# Mutating a minibinder against a Shewanella GreA/GreB protein

The target is a transcription elongation factor GreA/GreB C-terminal domain-containing protein from Shewanella.

Target sequence: MNKSILLTEILKQLDAIKLSAEKAANQAHETATHSETVARSKYETFGLEASYLAHGQAQRVAQCSMDLKAFTELNLCAFNDETPIGLGALVVIMDEKDDEQSLFIGPGAGGVKFSMKVDNQALAEDVEVMVITPSSPLGNALMGRMLDDTVVINIGDNRKEYEIIAVY

Starting binder sequence: MLTLDELVAAYVKAVDGKPTPPTIEELIEELENIIDAIEKAESGEKMTDDQFDRYILAGGDNPEWTKGQAEAMAKILKRMAQ

The predicted pose of the binder on its target:
Amino acid sequence: MNKSILLTEILKQLDAIKLSAEKAANQAHETATHSETVARSKYETFGLEASYLAHGQAQRVAQCSMDLKAFTELNLCAFNDETPIGLGALVVIMDEKDDEQSLFIGPGAGGVKFSMKVDNQALAEDVEVMVITPSSPLGNALMGRMLDDTVVINIGDNRKEYEIIAVY
Amino acid sequence: MLTLDELVAAYVKAVDGKPTPPTIEELIEELENIIDAIEKAESGEKMTDDQFDRYILAGGDNPEWTKGQAEAMAKILKRMAQ
């Protein structure tokens, strides 16, 4: 697994997300504060909601900037069956239905997902990778675990069980 | 000037990463599903399997901000769809 290519794709996704959040923050701010224009006037009656959305998107921009820095500074280390899972690990888990999922444990950018090619064959299979953080329920449960461990997530009446089948 | 399409596209990109925005009705439903999942996680009530999978994997660093943004967007979209 080439984690350098994975890191490059994460940085690309974060740049795109940051740009979109900047546009959303600016547009919501204009709706919240601007006098009426020829645009859709229904927006003006949601001034409070638009102000809250603008604030939230500004926080998202700040978070994306911090995430970009954290991933740029991340040292990619190899993980093996004797290395406890930590930041920078690519983990493959399998649920009770034998469905597999590839997760990159990053210092930020939780929820970012993308597909990447794992080899150079003409019919190379795409692998979907999702970034998770140690603060997420599943990321927290994976930290410090080893290959072949079983992890269980319980939140109230909700339960899922996973097996760690690969770590890179 | 602010357009609905630009706001929806920027918000969906920031939250979901999908390149093609859904219809207004689909986006409202998705936002309501996000809000519902967060509320069930807070109360401990049962989620659907899809809600739970998304919740534990989404890496929500700040679930309260995610819920608040979804609530604000859903309210705007519902008003505009009337």
């Amino acid at each position: 697994m080439n984690k350098s290519i994975l890191l490059t794709e994460i940085l690309k996704q974060l740049d795109a997300i940051k740009l979109s959040a900047e546009k959303a923050a600016n547009q919501a701010h204009e709706t919240a504060t601007h006098s009426e224009t020829v645009a859709r006037s229904k927006y003006e009656t949601f001034g409070l909601e638009a102000s809250y959305l603008a604030h939230g998107q500004a926080q998202r921009v700040a978070q994306c900037s911090m995430d970009l820095k954290a991933f740029t500074e991340l040292n990619l280390c190899a993980f093996n069956d004797e290395t406890p899972i930590g930041l920078g690990a690519l983990v493959v888990i399998m649920d009770e239905k034998d469905d597999e999922q590839s997760l990159f444990i990053g210092p930020g950018a939780g929820g970012v997902k993308f597909s990447m090619k794992v080899d150079n064959q003409a019919l190379a299979e795409d692998v979907e990778v999702m970034v998770i953080t140690p603060s997420s329920p599943l990321g927290n449960a994976l930290m410090g675990r080893m290959l072949d461990d079983t992890v269980v997530i319980n939140i109230g009446d909700n339960r899922k069980e996973y097996e760690i089948i690969a770590v890179y | 000037m602010l357009t609905l399409d630009e706001l929806v596209a920027a918000y969906v990109k920031a939250v979901d990463g999908k390149p093609t925005p859904p219809t207004i009705e689909e986006l409202i439903e998705e936002l309501e599903n996000i809000i519902d999942a967060i509320e069930k996680a807070e109360s401990g009530e049962k989620m659907t399997d899809d809600q739970f999978d998304r919740y534990i994997l989404a890496g929500g660093d700040n679930p309260e901000w995610t819920k608040g943004q979804a609530e604000a967007m859903a309210k705007i979209l519902k008003r505009m769809a009337q």

Every structure and binding outcome here comes from computation, with no experimental measurement behind it.

## Trial 1

The binder takes three mutations: glycine 44 to glutamine, lysine 46 to asparagine and alanine 72 to histidine. In a loop, Gly44 shares a backbone hydrogen bond with target Asp157, and Lys46 grazes target Asp157 and Asn158. Ala72, in helix 4, rests on target Glu49.

Predicted binding is much weaker, so the starting sequence remains the working design. The variant cannot be placed reliably on the target, which leaves no contacts to show which mutation is responsible.

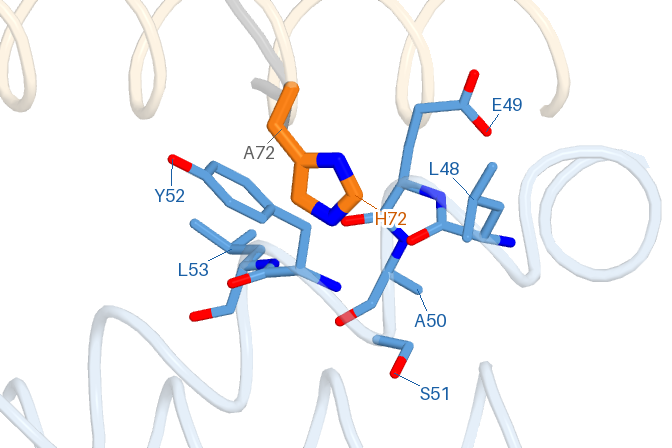
Alanine 72 to histidine, overlaid on the earlier pose near target Glu49 and Tyr52, with the old side chain gray, the new one orange and target residues blue. The close-ups each come from a single predicted structure, whose polar contacts are dashed; a bond that most other predictions lack is treated as absent in the text.

## Trial 2

This trial changes alanine 14 to leucine and isoleucine 76 to tryptophan. Ala14, in helix 1, has no lasting target contact, while Ile76, in helix 4, lies against target Glu49.

The pair is predicted to impair binding and is dropped. Neither new residue holds a contact, the binder shifts, and its Leu57 leaves target Leu103 and Leu138. Tryptophan may be too bulky here, though its effect is not isolated.

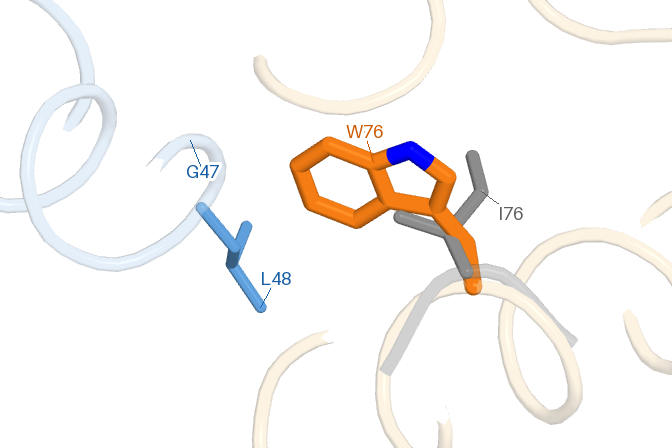
Isoleucine 76 to tryptophan, with target Gly47 and Leu48.

## Trial 3

The mutations are phenylalanine 52 to methionine and arginine 79 to lysine. From helix 3, Phe52 covers target Ile153, Ile155, Asn158, Arg159 and Lys160. Arg79, in helix 4, touches target Phe46.

The combination is predicted to be tolerated, with no clear gain, and the working design stays. Met52 keeps target Ile155, Asn158 and Lys160, and Lys79 still meets Phe46, although binder Leu57 again loses target Leu103 and Leu138. Conserving hydrophobic character at 52 and charge at 79 probably preserves enough of the interface.

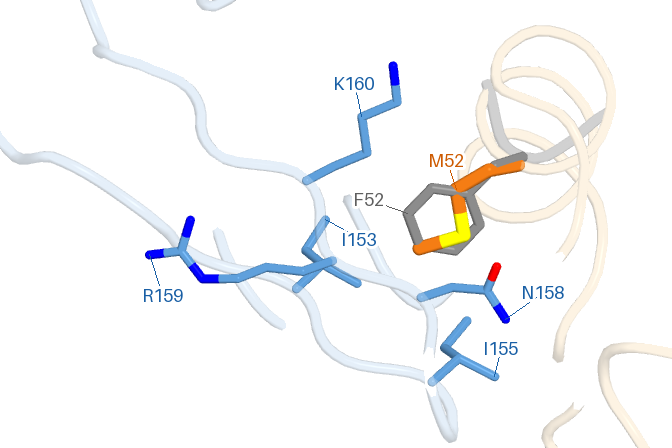
Phenylalanine 52 to methionine, with target Ile155, Asn158 and Lys160.

## Trial 4

Alanine 10 to leucine is paired with lysine 46 to glutamate. Ala10, in helix 1, has no regular partner on the target, and Lys46 only brushes target Asp157 and Asn158.

The predicted effect is strongly negative, and neither mutation is kept. No dependable pose emerges. Glu46 might repel target Asp157, or Leu10 might crowd the binder's fold, but both ideas are conjecture.

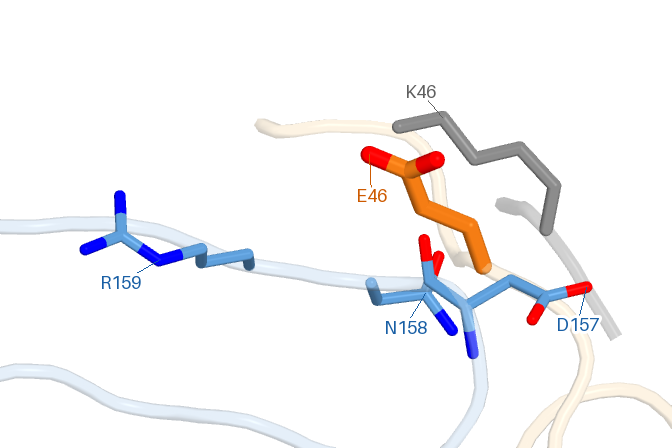
Lysine 46 to glutamate, overlaid on the earlier pose beside target Asp157, Asn158 and Arg159.

## Trial 5

This variant combines valine 8 to leucine, alanine 72 to asparagine and lysine 75 to arginine. Val8, in helix 1, makes no consistent target contact. In helix 4, Ala72 touches target Glu49, and Lys75 forms a salt bridge with it while leaning on target Phe46.

Predicted binding is stronger, and the variant becomes the working design. Leu8 reaches target Ser20 and Ala21, Asn72 skims target Glu49 and Tyr52, and Arg75 keeps the salt bridge. The pose shifts, bringing binder Thr3 onto target Lys113 and binder Leu4 onto target Arg60. Engaging the binder's N-terminal end plausibly explains the gain, but no single mutation can be credited.

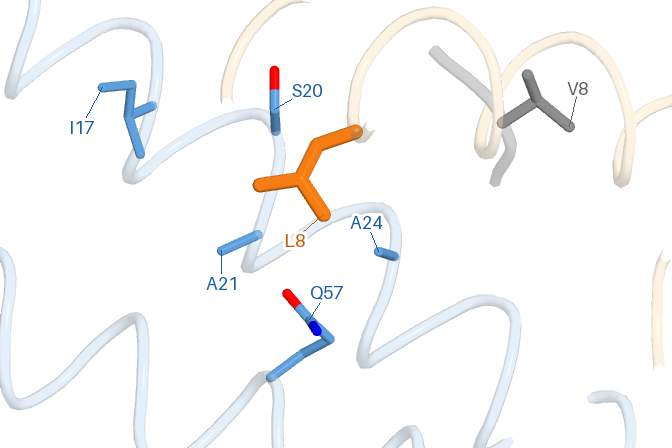
Valine 8 to leucine, with target Ser20, Ala21 and Ala24.

## Trial 6

Next come leucine 8 to methionine, aspartate 49 to tryptophan and glycine 59 to asparagine. Leu8 sits on target Ser20 and Ala21, and Asp49, in helix 3, pairs with target Lys97. The loop residue Gly59 lightly contacts target Ser135, Ser136 and Pro137.

The variant is a far poorer predicted binder and is discarded. Its placement is too uncertain for contacts to be read. Losing a salt bridge or glycine's backbone freedom could contribute.

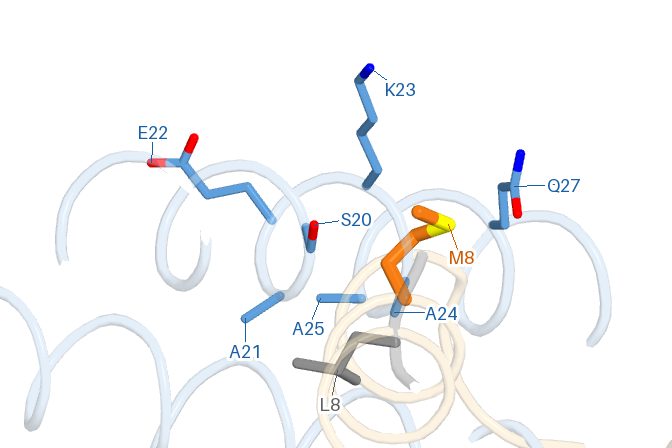
Leucine 8 to methionine, overlaid on the earlier pose near target Ser20, Ala21 and Ala24.

## Trial 7

The mutations are aspartate 49 to glutamate and alanine 58 to methionine. Asp49 forms a salt bridge with target Lys97, while Ala58, in the loop after helix 3, just reaches target Gly110, Gly111 and Ser136.

Together they are predicted to improve binding, and both enter the working design. Glu49 bridges target Lys97 and Lys160, and Met58 settles against target Gly111 and Met130. Backbone hydrogen bonds also appear from binder Met1 to target Lys113 and from binder Val12 to target Gln27. Both longer side chains seem to span gaps, though their contributions cannot be separated.

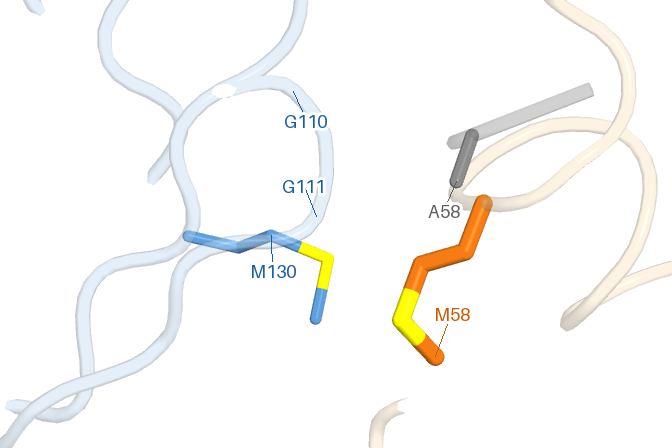
Alanine 58 to methionine, with target Gly110, Gly111 and Met130.

## Trial 8

This trial changes alanine 9 to glutamate, asparagine 62 to glutamate and arginine 79 to lysine. Ala9, in helix 1, grazes target Ser20, and the loop residue Asn62 has no stable partner. Arg79 now touches target Phe46 and pairs with target Glu49.

The set is predicted to be damaging and is not kept. Glu9 holds no contact, Glu62 brushes target Gln63, and Lys79 retains both partners while adding target Thr45. Binder Val12 loses its packing against target Gln27. Since Lys79 is tolerated in trial 3, the glutamates are the likelier cause.

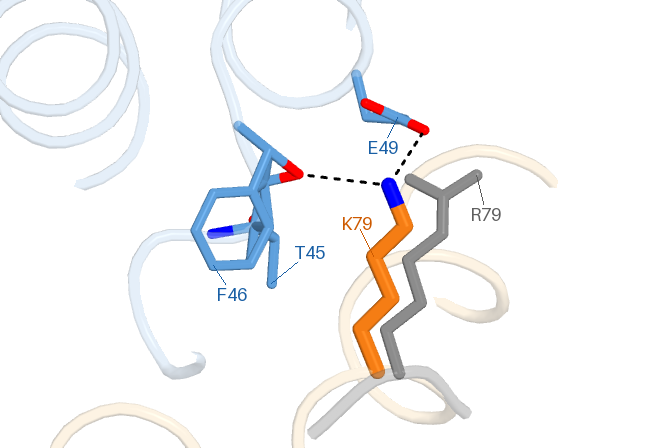
Arginine 79 to lysine, with target Thr45, Phe46 and Glu49.

## Trial 9

Both mutations lie in helix 1: valine 12 to methionine and valine 15 to threonine. Val12 touches target Ala24 and Gln27, with a backbone hydrogen bond to the latter. Val15 also rests on Gln27.

Predicted binding is far weaker, and the working design stands. Neither replacement keeps a contact, and the binder moves, releasing target Lys113 and Ile17. The valines probably help seat the whole helix.

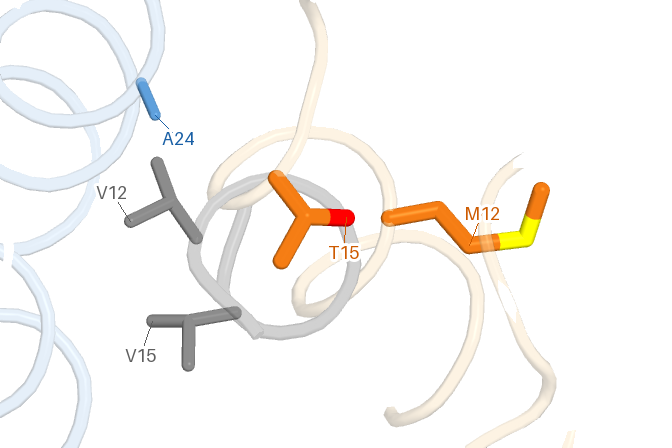
Valine 12 to methionine and valine 15 to threonine, with target Ala24.

## Trial 10

Alanine 9 to glutamate now accompanies valine 15 to threonine. Ala9 lies at the edge of target Ser20, and Val15 against target Gln27.

The predicted effect is negative, so both are set aside. Glu9 again finds no partner. Thr15 hydrogen-bonds to target Gln27, but binder Val12 and Asp16 lose their bonds to it. One new polar contact apparently fails to repay the lost network, though Glu9 may share the blame.

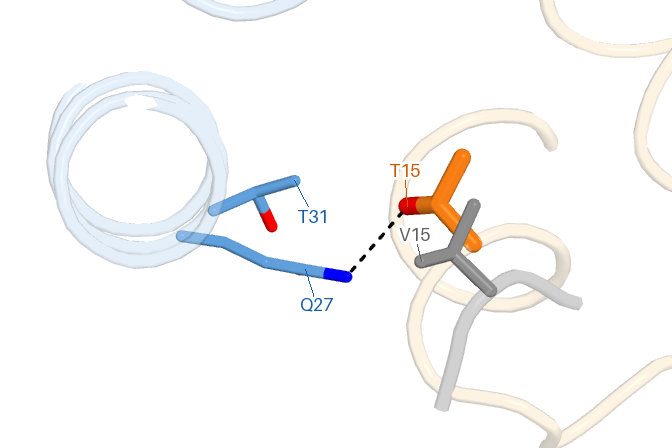
Valine 15 to threonine, with target Gln27 and Thr31.

## Trial 11

Here valine 12 to methionine comes with the reversion of asparagine 72 to alanine. Val12 contacts target Ala24 and Gln27, and Asn72 now lies against target Glu49.

This is a poorer predicted binder, and it is dropped. Met12 has no lasting contact, Ala72 meets target Tyr52, and binder Val15 and Asp16 let go of target Gln27. As in trial 9, methionine appears to fit this helix face less well than compact valine.

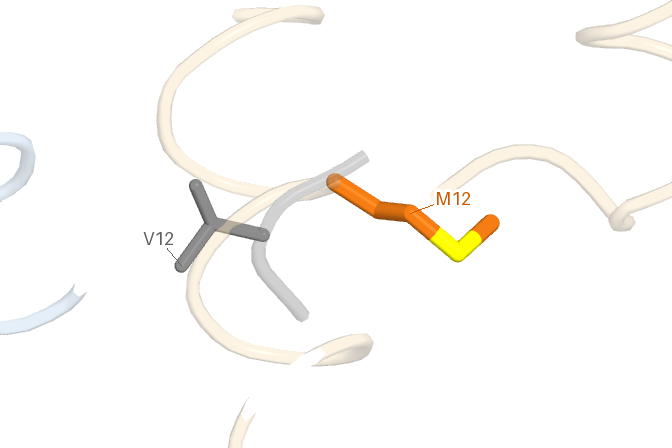
Valine 12 to methionine, with no target residue near enough to draw.

## Trial 12

The mutations are leucine 8 to alanine and leucine 57 to valine. In the working design, Leu8 touches target Ala24 and Gln57, and Leu57, in helix 3, touches target Gln101 and Met130.

Predicted binding is weaker, so both leucines stay. Val57 contacts target Met130 and Ile132. In a shifted pose, Ala8 meets target His55 and Gln59, and the hold on target Lys113 and Ile17 is lost. Leucine's bulk at one or both sites may keep the binder in register.

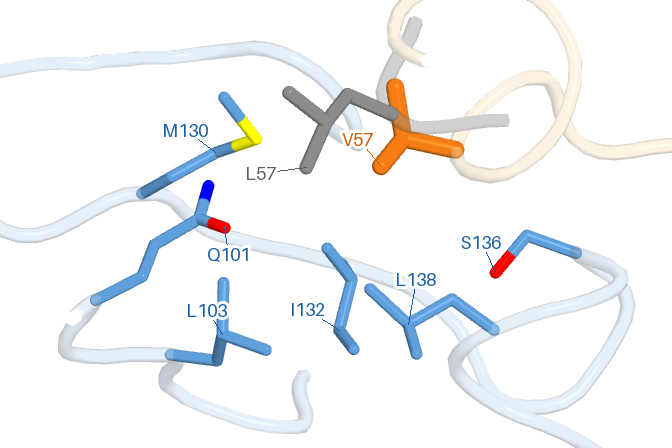
Leucine 57 to valine, with target Gln101, Met130 and Ile132.

## Trial 13

This variant carries glutamate 6 to aspartate, valine 15 to threonine and leucine 57 to tyrosine. Glu6, in helix 1, skims target Lys113, Val15 rests on target Gln27, and Leu57 on target Gln101 and Met130.

The mutations are predicted to impair binding severely, and none is retained. Asp6 has no steady partner, and Thr15 hydrogen-bonds to target Gln27. Tyr57 hydrogen-bonds to target Gln101 and adds target Leu103 and Leu138, yet the binder shifts off target Lys113 and Ile17. A richer local contact may come at the expense of distant ones.

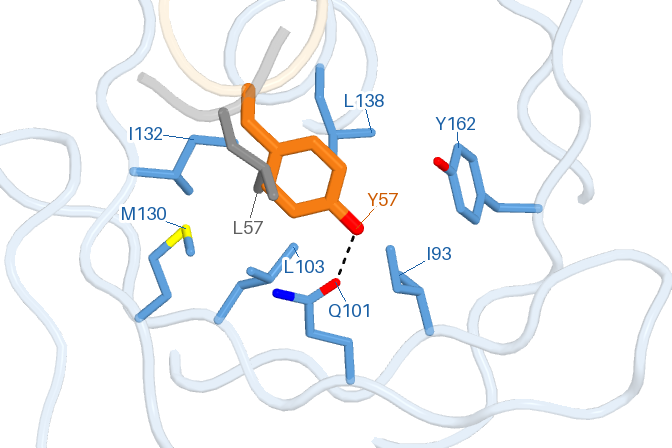
Leucine 57 to tyrosine, with target Gln101, Leu103, Met130 and Leu138.

## Trial 14

Leucine 57 to phenylalanine joins methionine 58 to proline and asparagine 72 to alanine. On the target, Leu57 touches Gln101 and Met130, Met58 touches Gly111 and Met130, and Asn72 touches Glu49.

The result is a much poorer predicted binder, leaving the working design unchanged. Phe57 adds target Leu103, Leu138 and Tyr162, Pro58 adds target Gly110, and Ala72 holds no contact. The pose shifts, losing target Lys113 and the salt bridge from binder Asp5 to target Arg60. The parallel with trial 13 suggests that a ring at 57 displaces the binder, although proline's rigidity could also matter.

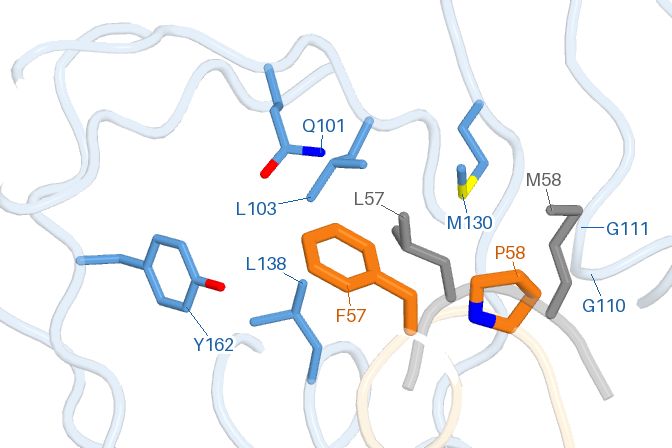
Leucine 57 to phenylalanine and methionine 58 to proline, with target Leu103, Gly111, Met130 and Leu138.

## Trial 15

The mutations are glycine 44 to arginine, isoleucine 56 to tyrosine and glutamine 69 to methionine. Gly44 bonds to the backbone of target Asp157. Ile56, in helix 3, nestles among target Pro137, Ile153, Lys160 and Tyr162. Gln69, in helix 4, touches target Leu53 and Gly56 and hydrogen-bonds to target Gln57.

The set is predicted to be highly damaging and is discarded. Arg44 touches target Gly156 without the backbone bond, Tyr56 contacts only target Pro137 and Ile155, and Met69 keeps its neighbours but not the hydrogen bond. Any of these losses could contribute.

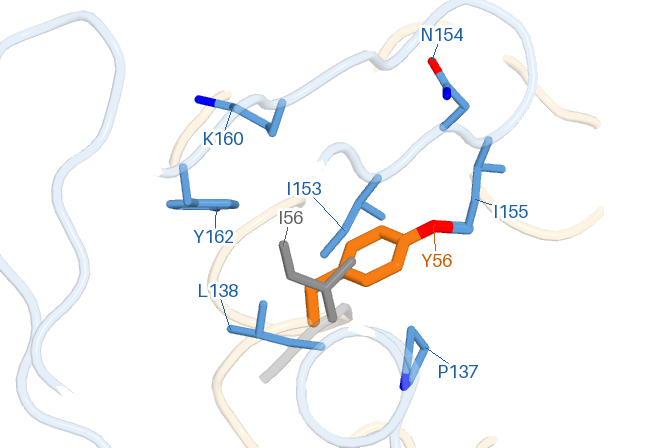
Isoleucine 56 to tyrosine, with target Pro137, Ile153, Ile155 and Tyr162.

## Trial 16

This trial changes threonine 3 to glutamate and valine 12 to asparagine. Thr3, in the N-terminal loop, leans on target Lys113, and Val12 on target Ala24 and Gln27.

Predicted binding is much weaker, and neither mutation is kept. Despite its opposite charge, Glu3 makes no lasting contact with target Lys113. Asn12 only grazes target Gly56, Gln59 and Arg60, and binder Met1, Asp5 and Asp16 lose their polar links to the target. Helix 1 appears to be unseated, perhaps because it needs a nonpolar residue at 12.

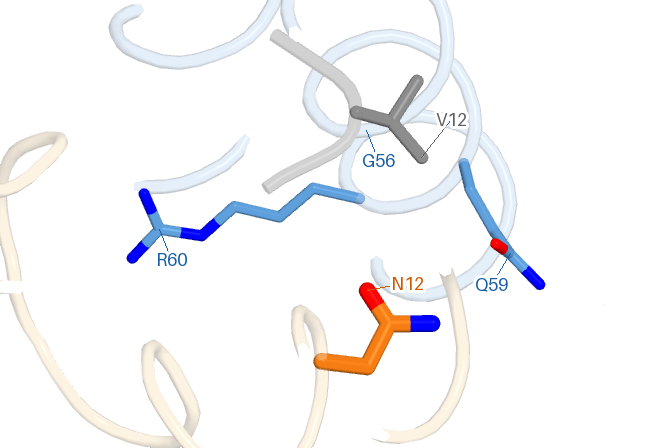
Valine 12 to asparagine, with target Gly56, Gln59 and Arg60.

## The final design

The best design is the one from trial 7, a far better predicted binder than the start. It carries valine 8 to leucine, aspartate 49 to glutamate, alanine 58 to methionine, alanine 72 to asparagine and lysine 75 to arginine.

Final sequence: MLTLDELLAAYVKAVDGKPTPPTIEELIEELENIIDAIEKAESGEKMTEDQFDRYILMGGDNPEWTKGQAENMARILKRMAQ

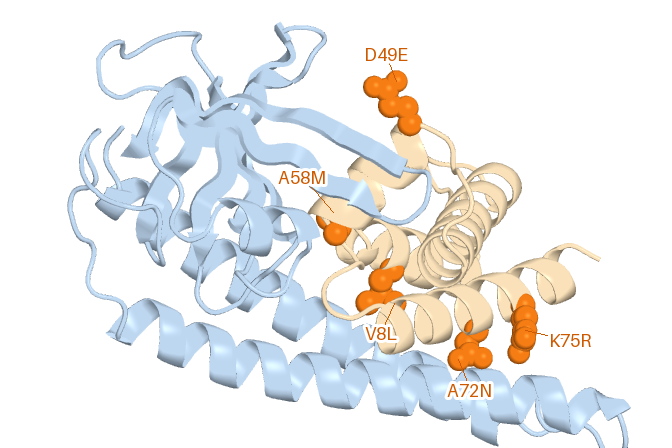
The final complex, with the target pale blue, the binder pale orange and side chains that differ from the start as orange spheres.

## What this target wants from a binder

Every trial combines mutations, so preferences at single positions are inferences.

Along helix 1, the predictions favor leucine at 8 and compact valines at 12 and 15, facing the target helix that bears Ala24 and Gln27. Binder Met1 and Thr3 hold target Lys113, and binder Asp5 pairs with target Arg60. Every variant seen to lose the Lys113 contacts has weaker predicted binding.

Around helix 3, they favor hydrophobic side chains: phenylalanine or methionine at 52 against target Ile155, isoleucine at 56 against target Ile153 and Tyr162, and leucine at 57 and methionine at 58 against target Met130. Binder Glu49 and Asp53 supply acids for the target's Lys97 and Lys160 patch, while the preceding loop offers backbone hydrogen bonds to target Asp157 and Asn158.

On helix 4, they favor a hydrogen-bonding glutamine at 69, isoleucine at 76, and positive side chains at 75 and 79 beside target Glu49.

The predictions argue against aromatic rings at 56, 57 or 76, long or polar replacements for the helix 1 valines, glutamate at 9, and changes to binder Gly44 or Lys46. They favor extra reach where the main existing contacts survive.